Scientist: The target is the plasmid maintenance system killer protein from Bradyrhizobium, or possibly one domain of it: MNTFADERTEDVFHGRHRTDVPESVARRAARQIDILLAAARLEDCRIAGRGRIAKRRNTAPPTFCCNTEGQWWITFQWQLEKAVNIALEDTG

The starting binder is this nanobody: QVQLVESGGGLVQPGGSLRLSCAASGFTSSNYLMGWFRQDPGKEREFVAALHEVIDITAYADSVKGRFTISRDNAKNTLYLQMNNPKPEDTAVYYCARPKGTRGMRKVESYDYWGQGTQVTVSS

A model of the two together, with the target as the first chain:
């Protein structure tokens, strides 16, 4: 299982420069991902979403999302007691 | 192994309607983002519509907003594009697509898997 869905998300988490992600989005996303990776239980992930984590039951495996800023969202899955396949997504 | 197959294209009159289908098979994990793009000969593919099932958002190109509707039947693993009130400028080859990695709903470069396309021709 991969921690990150793509290189962009991994770069943002590690603080590497990305021209395709606004700086404020990158900073906020990095903090959210840090919370997700530190979570011991799925309910702890709620802190990253400020109490708002949405589950989509029609995805396989079940996938969760929270807003980062504006059109930017984070999606992730919860498997084997950890967040996996974390993605920073641009809906705009 | 992985395959996207478009169908439902053809000739349609202005003011009519047409529904395109995209059957997805061979994918081992769900990809909750799928989109429709179109292409005229000699031009680049352009965004038409996309559906993000996790975030629960649909996006449309301005040129089709209010006329086209994207939807999905998860039981059949099929994506649809309902084309109402088509215009001659909607004539194109229509492609469905899904990403493998980086997710940008409207950006063609974010989509990695493509179908073969289905021709839609709107008579003048």
């Amino acid at each position: 299982m991969n921690t990150f869905a793509d290189e962009r998300t991994e770069d943002v988490f590690h603080g590497r420069h990305r021209t395709d992600v606004p700086e404020s989005v990158a900073r906020r996303a990095a903090r959210q991902i840090d919370i997700l990776l530190a979570a011991a239980r799925l309910e702890d992930c709620r802190i990253a979403g400020r109490g708002r984590i949405a589950k989509r039951r029609n995805t396989a495996p079940p996938t969760f999302c929270c807003n980062t800023e504006g059109q930017w969202w984070i999606t992730f899955q919860w498997q084997l007691e950890k967040a996996v396949n974390i993605a920073l997504e641009d809906t705009g | 192994q992985v395959q996207l197959v478009e169908s439902g294209g053809g000739l349609v009159q202005p003011g009519g309607s047409l529904r395109l289908s995209c059957a997805a098979s061979g994918f081992t994990s769900s990809n909750y983002l799928m989109g429709w793009f179109r292409q005229d000969p000699g031009k680049e593919r352009e965004f038409v519509a996309a559906l993000h099932e996790v975030i629960d958002i649909t996006a449309y190109a301005d040129s089709v907003k209010g006329r086209f509707t994207i939807s999905r039947d998860n039981a059949k693993n099929t994506l649809y594009l309902q084309m109402n009130n088509p215009k001659p400028e909607d004539t194109a080859v229509y492609y469905c697509a899904r990403p493998k990695g980086t997710r940008g709903m409207r950006k063609v470069e974010s989509y990695d898997y493509w179908g073969q396309g289905t021709q839609v021709t709107v008579s003048s």

Numbering runs sequentially along each chain, with no antibody scheme. How does the binder sit?

Colleague: Its loops cover several target strands and the nearby C-terminus. CDR1 meets the target's Thr59, Ala60 and Thr63, CDR2 rests on Arg56, Cys65 and Trp73, and CDR3 reaches Arg8 and runs alongside Glu89 to Gly92. All structures and binding effects here come from computation, not measurement. Replacements are always in the binder, and each trial is compared with the parent, the best design so far.

Scientist: What happens with p.Tyr32Trp, p.Val54Pro and p.Gly104Asp?

Colleague: The predicted effect is strongly negative, and the variant cannot be placed reliably. The parent's Tyr32 hydrogen-bonds to target Thr75 and Glu89, using a hydroxyl that tryptophan lacks. Proline may also distort CDR2.

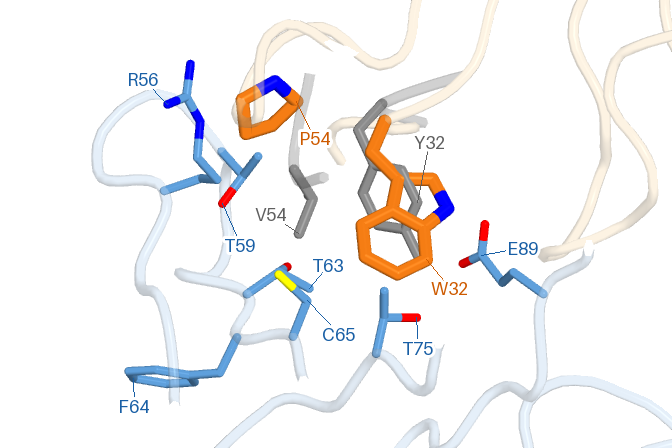
p.Val54Pro and p.Tyr32Trp overlaid on the parent's pose near target Arg56, Thr63 and Glu89, with old side chains gray, new ones orange and target residues blue. Here and below, any dashes link polar atoms that lie close in one sampled model; the text counts only contacts that most of the models share.

Scientist: And p.Val54Ile, p.Ile55Phe and p.Arg106Lys?

Colleague: A large predicted loss, with no dependable pose. Val54 and Ile55 both lie against target Cys65, so enlarging them together may crowd that surface.

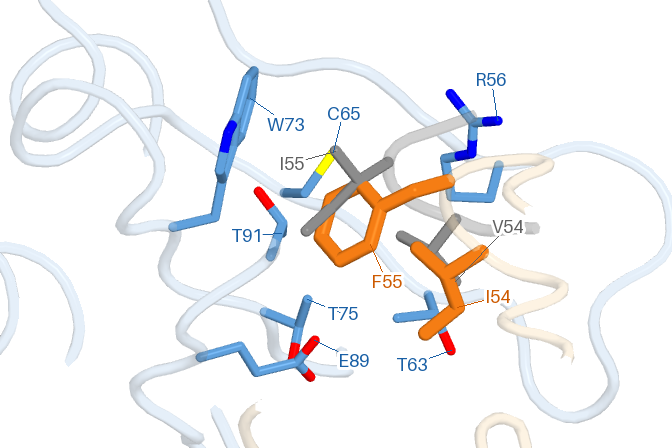
p.Ile55Phe and p.Val54Ile beside target Cys65, Trp73 and Thr75.

Scientist: What about p.Ser29Thr, p.Ser30His, p.Tyr32Leu and p.Ile57Phe?

Colleague: This is expected to be a much weaker binder, and its placement is uncertain. Histidine adds bulk where Ser30 meets target Ala60, while leucine cannot make Tyr32's side-chain hydrogen bonds. Either could contribute.

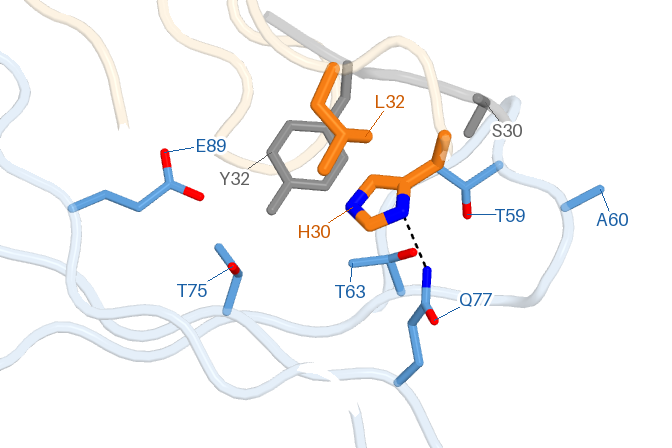
p.Ser30His and p.Tyr32Leu near target Ala60, Thr63 and Glu89.

Scientist: Suppose the trial combines p.Ser29His, p.Tyr32Asn, p.Ile57Leu and p.Arg103Lys.

Colleague: That is predicted to weaken binding, with no clear pose. The parent's Arg103 forms a salt bridge with target Glu89. Lysine keeps the charge but lacks arginine's flat, branched hydrogen-bonding tip, which may matter.

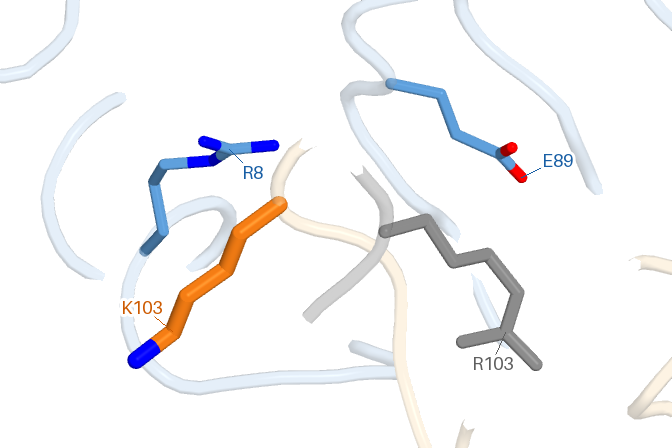
p.Arg103Lys overlaid on the parent's pose beside target Arg8 and Glu89.

Scientist: How do p.Ser29Ala, p.Asp56Asn, p.Ile57Leu and p.Arg103Met fare?

Colleague: The predicted loss is large, and the new contacts are unresolved. Charges disappear opposite both target Glu89 and target Arg56, plausibly reducing electrostatic attraction.

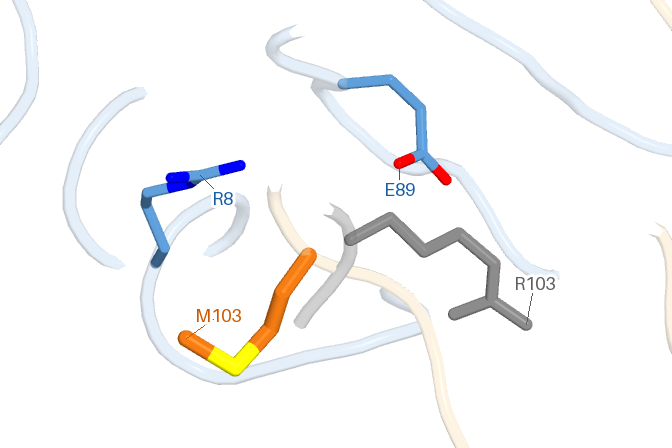
p.Arg103Met near target Arg8 and Glu89.

Scientist: What about p.Ser30Asp, p.Asn31Gly and p.Gly104Ser?

Colleague: A large predicted gain, making this the new parent. Asp30 keeps the backbone hydrogen bond to target Ala60, adds another bond to that residue's backbone and contacts Thr59. Gly104 only grazed target Asp90, whereas Ser104 hydrogen-bonds to target Arg8. The binder's Thr102 also gains a hydrogen bond to target Asp6. Position 31 makes no lasting contact before or after. Better anchoring of both loops is plausible, but no single replacement can take the credit.

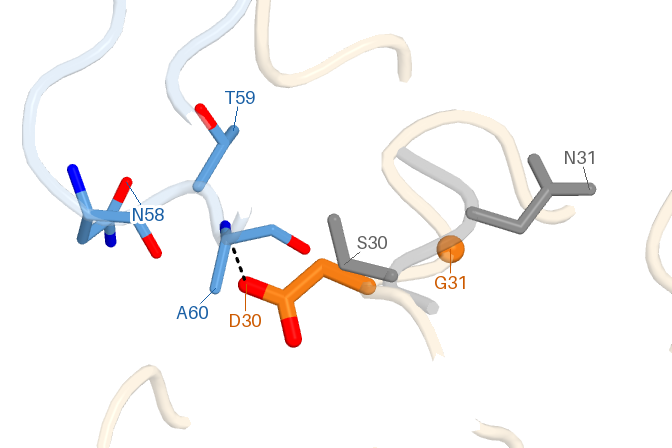
p.Ser30Asp and p.Asn31Gly beside target Asn58, Thr59 and Ala60.

Scientist: From there, p.Asp30Ser, p.Met105Phe and p.Arg106Lys?

Colleague: The predicted effect is sharply negative. Ser30 loses the hydrogen bonds to target Ala60 and only brushes it. Phe105 keeps the backbone bond to target Asp90 and adds packing there, while Lys106 still meets target Gly92. Loosening CDR1 may contribute.

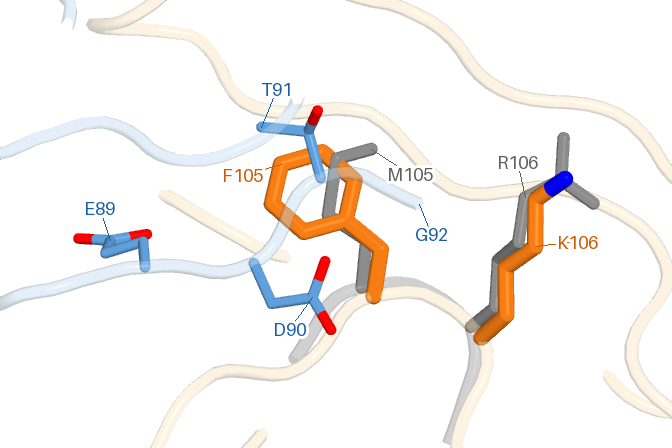
p.Met105Phe and p.Arg106Lys along target Asp90, Thr91 and Gly92.

Scientist: And p.Asp30Gln, p.Thr102His and p.Lys107His?

Colleague: Predicted binding is essentially unchanged, so the parent stays. Gln30 gives up the bonds to target Ala60, His102 loses the hydrogen bond to target Asp6, and position 107 remains peripheral. Ile57 gains contact with target Trp73, which may compensate. Asp30's bonds therefore seem dispensable in some settings.

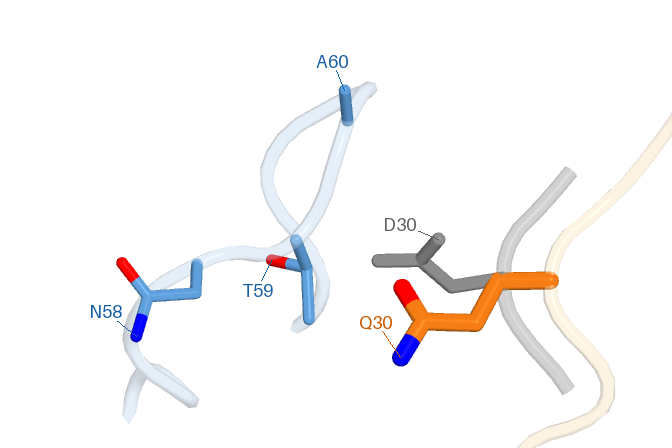
p.Asp30Gln near target Asn58, Thr59 and Ala60.

Scientist: What comes of p.Ser29Asp, p.Tyr32Phe, p.Asp56Leu and p.Arg106Lys?

Colleague: This is expected to be a stronger binder and becomes the parent. Phe32 still rests on target Thr63 but drops the hydrogen bonds to Thr75 and Glu89, and the binder's Arg103 now bonds to target Thr75. Leu56 gives up a salt bridge with target Arg56, Asp29 has no stable contact, Lys106 stays against target Gly92, and Asp30 loses its backbone-to-backbone bond. Removing the tyrosine hydroxyl may make room for Arg103, but with so much lost, the contacts don't fully explain the gain.

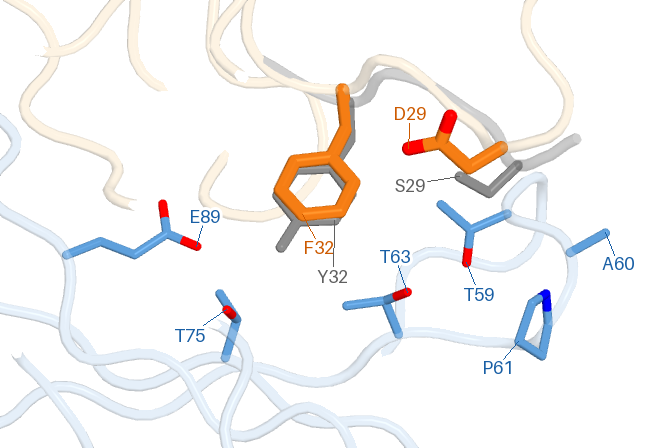
p.Tyr32Phe and p.Ser29Asp near target Ala60, Thr63, Thr75 and Glu89.

Scientist: Then p.Phe32Tyr, p.Ile57Gln and p.Arg103Gln?

Colleague: These are predicted to weaken binding greatly. Tyr32 regains a hydrogen bond to target Glu89 but leaves Thr63. Gln57 bonds to target Thr91 but loses Trp73. Neutral Gln103 forfeits the salt bridge and the bonds to target Arg8 and Thr75. The new hydrogen bonds apparently cannot replace the lost charge pairing and packing.

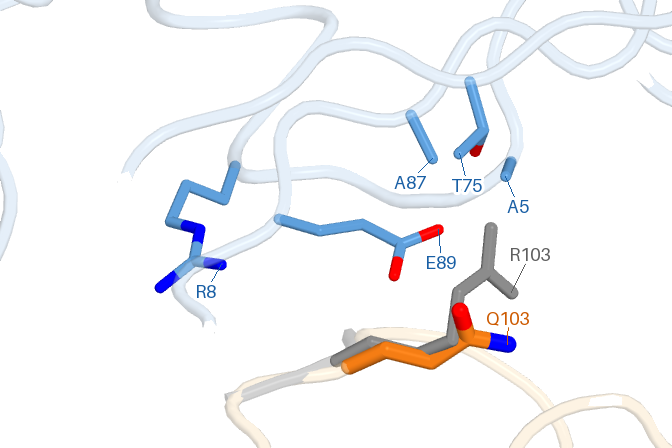
p.Arg103Gln near target Arg8, Thr75 and Glu89.

Scientist: How about p.Ile57Leu, p.Ala59Trp and p.Arg103Leu?

Colleague: A large predicted loss, without a trustworthy pose. Leucine cannot pair with target Glu89's charge, and tryptophan may be too bulky where the binder's Ala59 just reaches target Thr91.

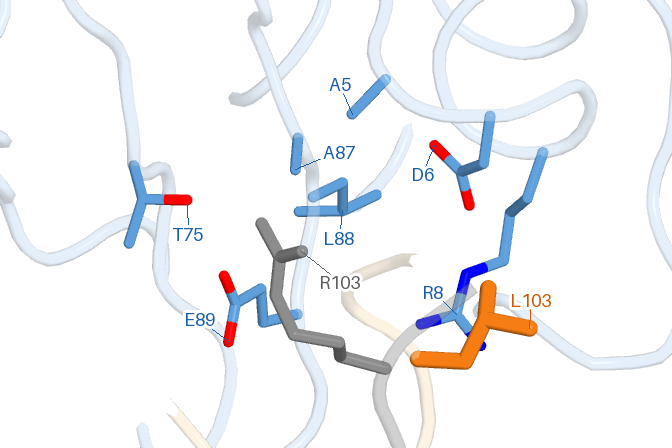
p.Arg103Leu overlaid on the parent's pose near target Arg8, Thr75 and Glu89.

Scientist: What do p.Asp30Ser, p.Val54Ile, p.Arg103Tyr and p.Ser104Ala do?

Colleague: The predicted effect is heavily negative, and the arrangement is unclear. Tyrosine lacks Arg103's charge, and alanine lacks the hydroxyl of Ser104, which bonds to target Arg8. Isoleucine may also crowd Val54's site.

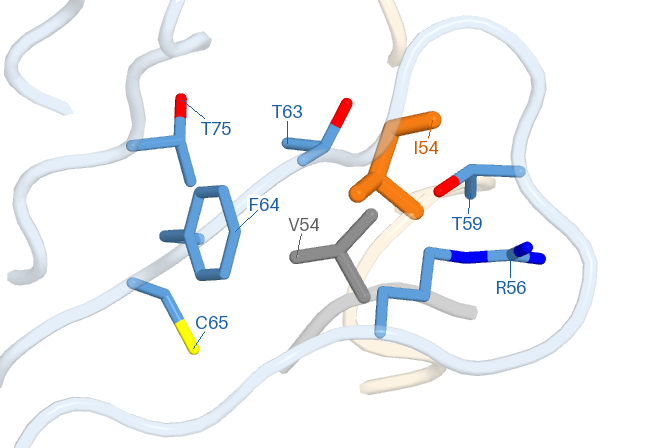
p.Val54Ile beside target Arg56, Thr63 and Cys65.

Scientist: And p.Phe32Met, p.Glu53Asp and p.Ile55Asp?

Colleague: Expect a much weaker binder, with no settled placement. The parent's Glu53 forms a salt bridge with target Arg56 that shorter aspartate may not reach. Asp55 would put a charge against target Cys65 and Trp73, where shedding water is probably costly.

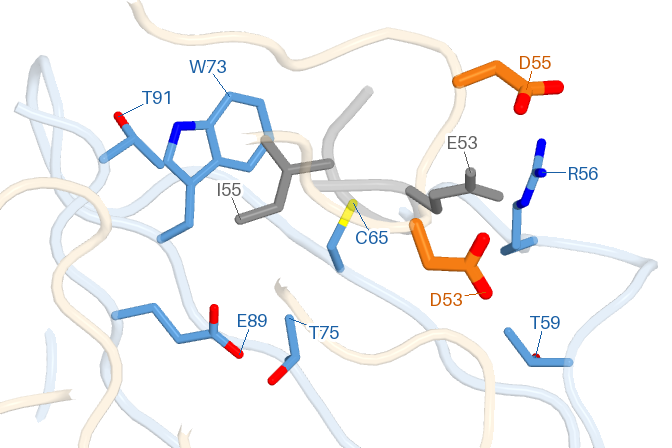
p.Ile55Asp and p.Glu53Asp overlaid on the parent's pose near target Arg56, Cys65 and Trp73.

Scientist: What about p.Asp30Asn, p.Ile55Tyr and p.Ser104Arg?

Colleague: The predicted loss is large, and the pose is doubtful. Tyrosine may overfill Ile55's site, while arginine at 104 would bring a like charge toward target Arg8.

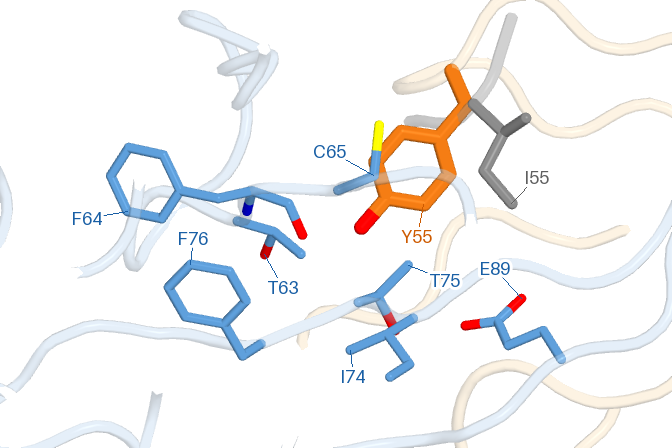
p.Ile55Tyr overlaid on the parent's pose near target Cys65, Thr75 and Glu89.

Scientist: How does a trial of p.His52Leu, p.Met105Asp and p.Lys106Thr turn out?

Colleague: It is predicted to weaken binding substantially, leaving the contacts uncertain. Leucine cannot reproduce His52's hydrogen bond to target Glu89, and Asp105 may be repelled by target Asp90.

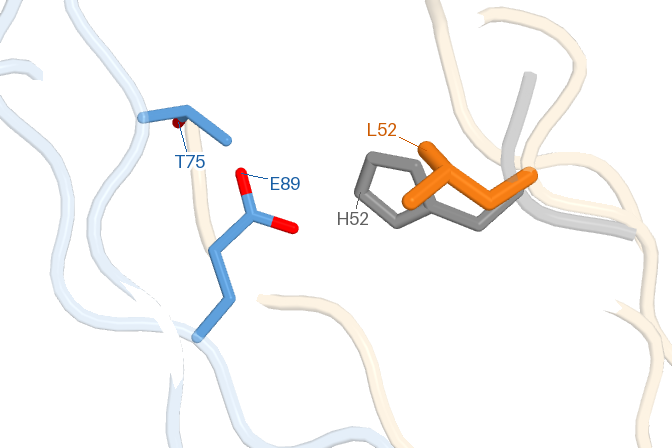
p.His52Leu overlaid on the parent's pose near target Thr75 and Glu89.

Scientist: And p.Val54Pro, p.Ile55Gly and p.Ser104Gly?

Colleague: A strongly negative predicted effect, with no reliable placement. Glycines remove the side chains that meet target Trp73 and Arg8, and proline restricts the backbone, so both loops may lose their hold.

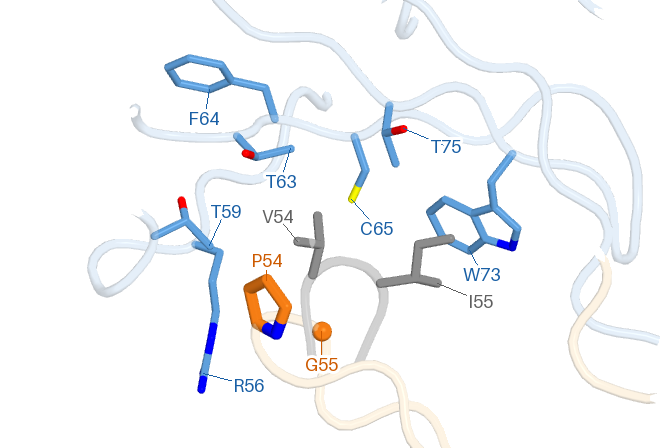
p.Ile55Gly and p.Val54Pro overlaid on the parent's pose near target Thr63, Cys65 and Trp73.

Scientist: What about p.His52Asn, p.Ala59Ser, p.Arg103Pro and p.Lys106Leu?

Colleague: This is expected to be a far weaker binder, its pose unresolved. Both His52 and Arg103 engage target Glu89 in the parent. Asparagine may fall short, and proline lacks both the charge and a backbone NH for hydrogen bonding.

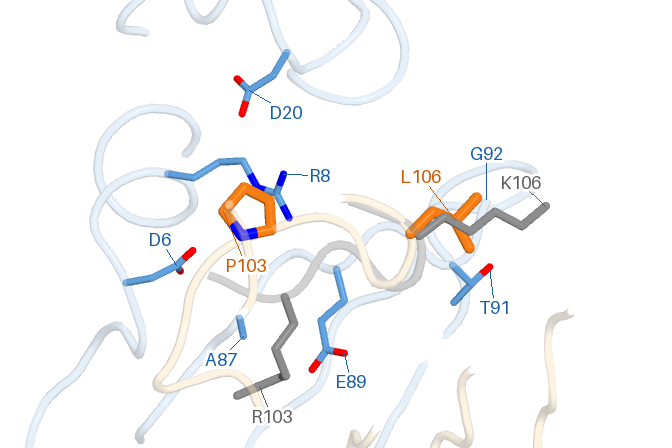
p.Arg103Pro and p.Lys106Leu overlaid on the parent's pose near target Arg8, Glu89 and Gly92.

Scientist: Which design comes out best overall?

Colleague: The one carrying p.Ser29Asp, p.Ser30Asp, p.Asn31Gly, p.Tyr32Phe, p.Asp56Leu, p.Gly104Ser and p.Arg106Lys. It has a confidently modelled interface and a large predicted gain over the start.

Its sequence is: QVQLVESGGGLVQPGGSLRLSCAASGFTDDGFLMGWFRQDPGKEREFVAALHEVILITAYADSVKGRFTISRDNAKNTLYLQMNNPKPEDTAVYYCARPKGTRSMKKVESYDYWGQGTQVTVSS

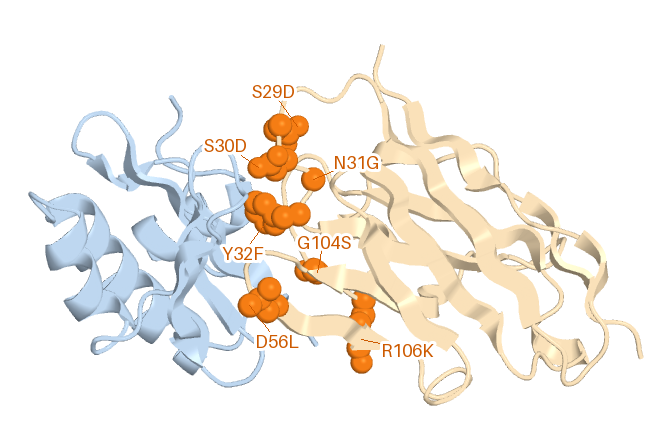
The final complex, with the target pale blue, the binder pale orange and side chains that differ from the start shown as orange spheres.

Scientist: So what does this target want from a binder?

Colleague: The predictions favor a compact hydrophobic patch surrounded by polar anchors. The binder's Val54, Ile55 and Ile57 together cover target Thr63, Cys65, Trp73 and Thr91, with Phe32 also against Thr63. Target Glu89 is served by a positive Arg103 and a hydrogen-bonding His52, and target Arg56 by an acidic Glu53. Small polar side chains at 102 and 104 suit target Asp6 and Arg8, while Asp30 reaches the backbone of target Ala60. The backbones of Arg103 and Met105 bond to target Asp90, and position 106 accepts lysine or arginine.

The predictions argue against replacing Arg103 or His52, putting aromatics, charge, proline or glycine into the 54–55 pair, and abandoning tyrosine or phenylalanine at 32. Every trial changes several residues at once, so these preferences remain inferences.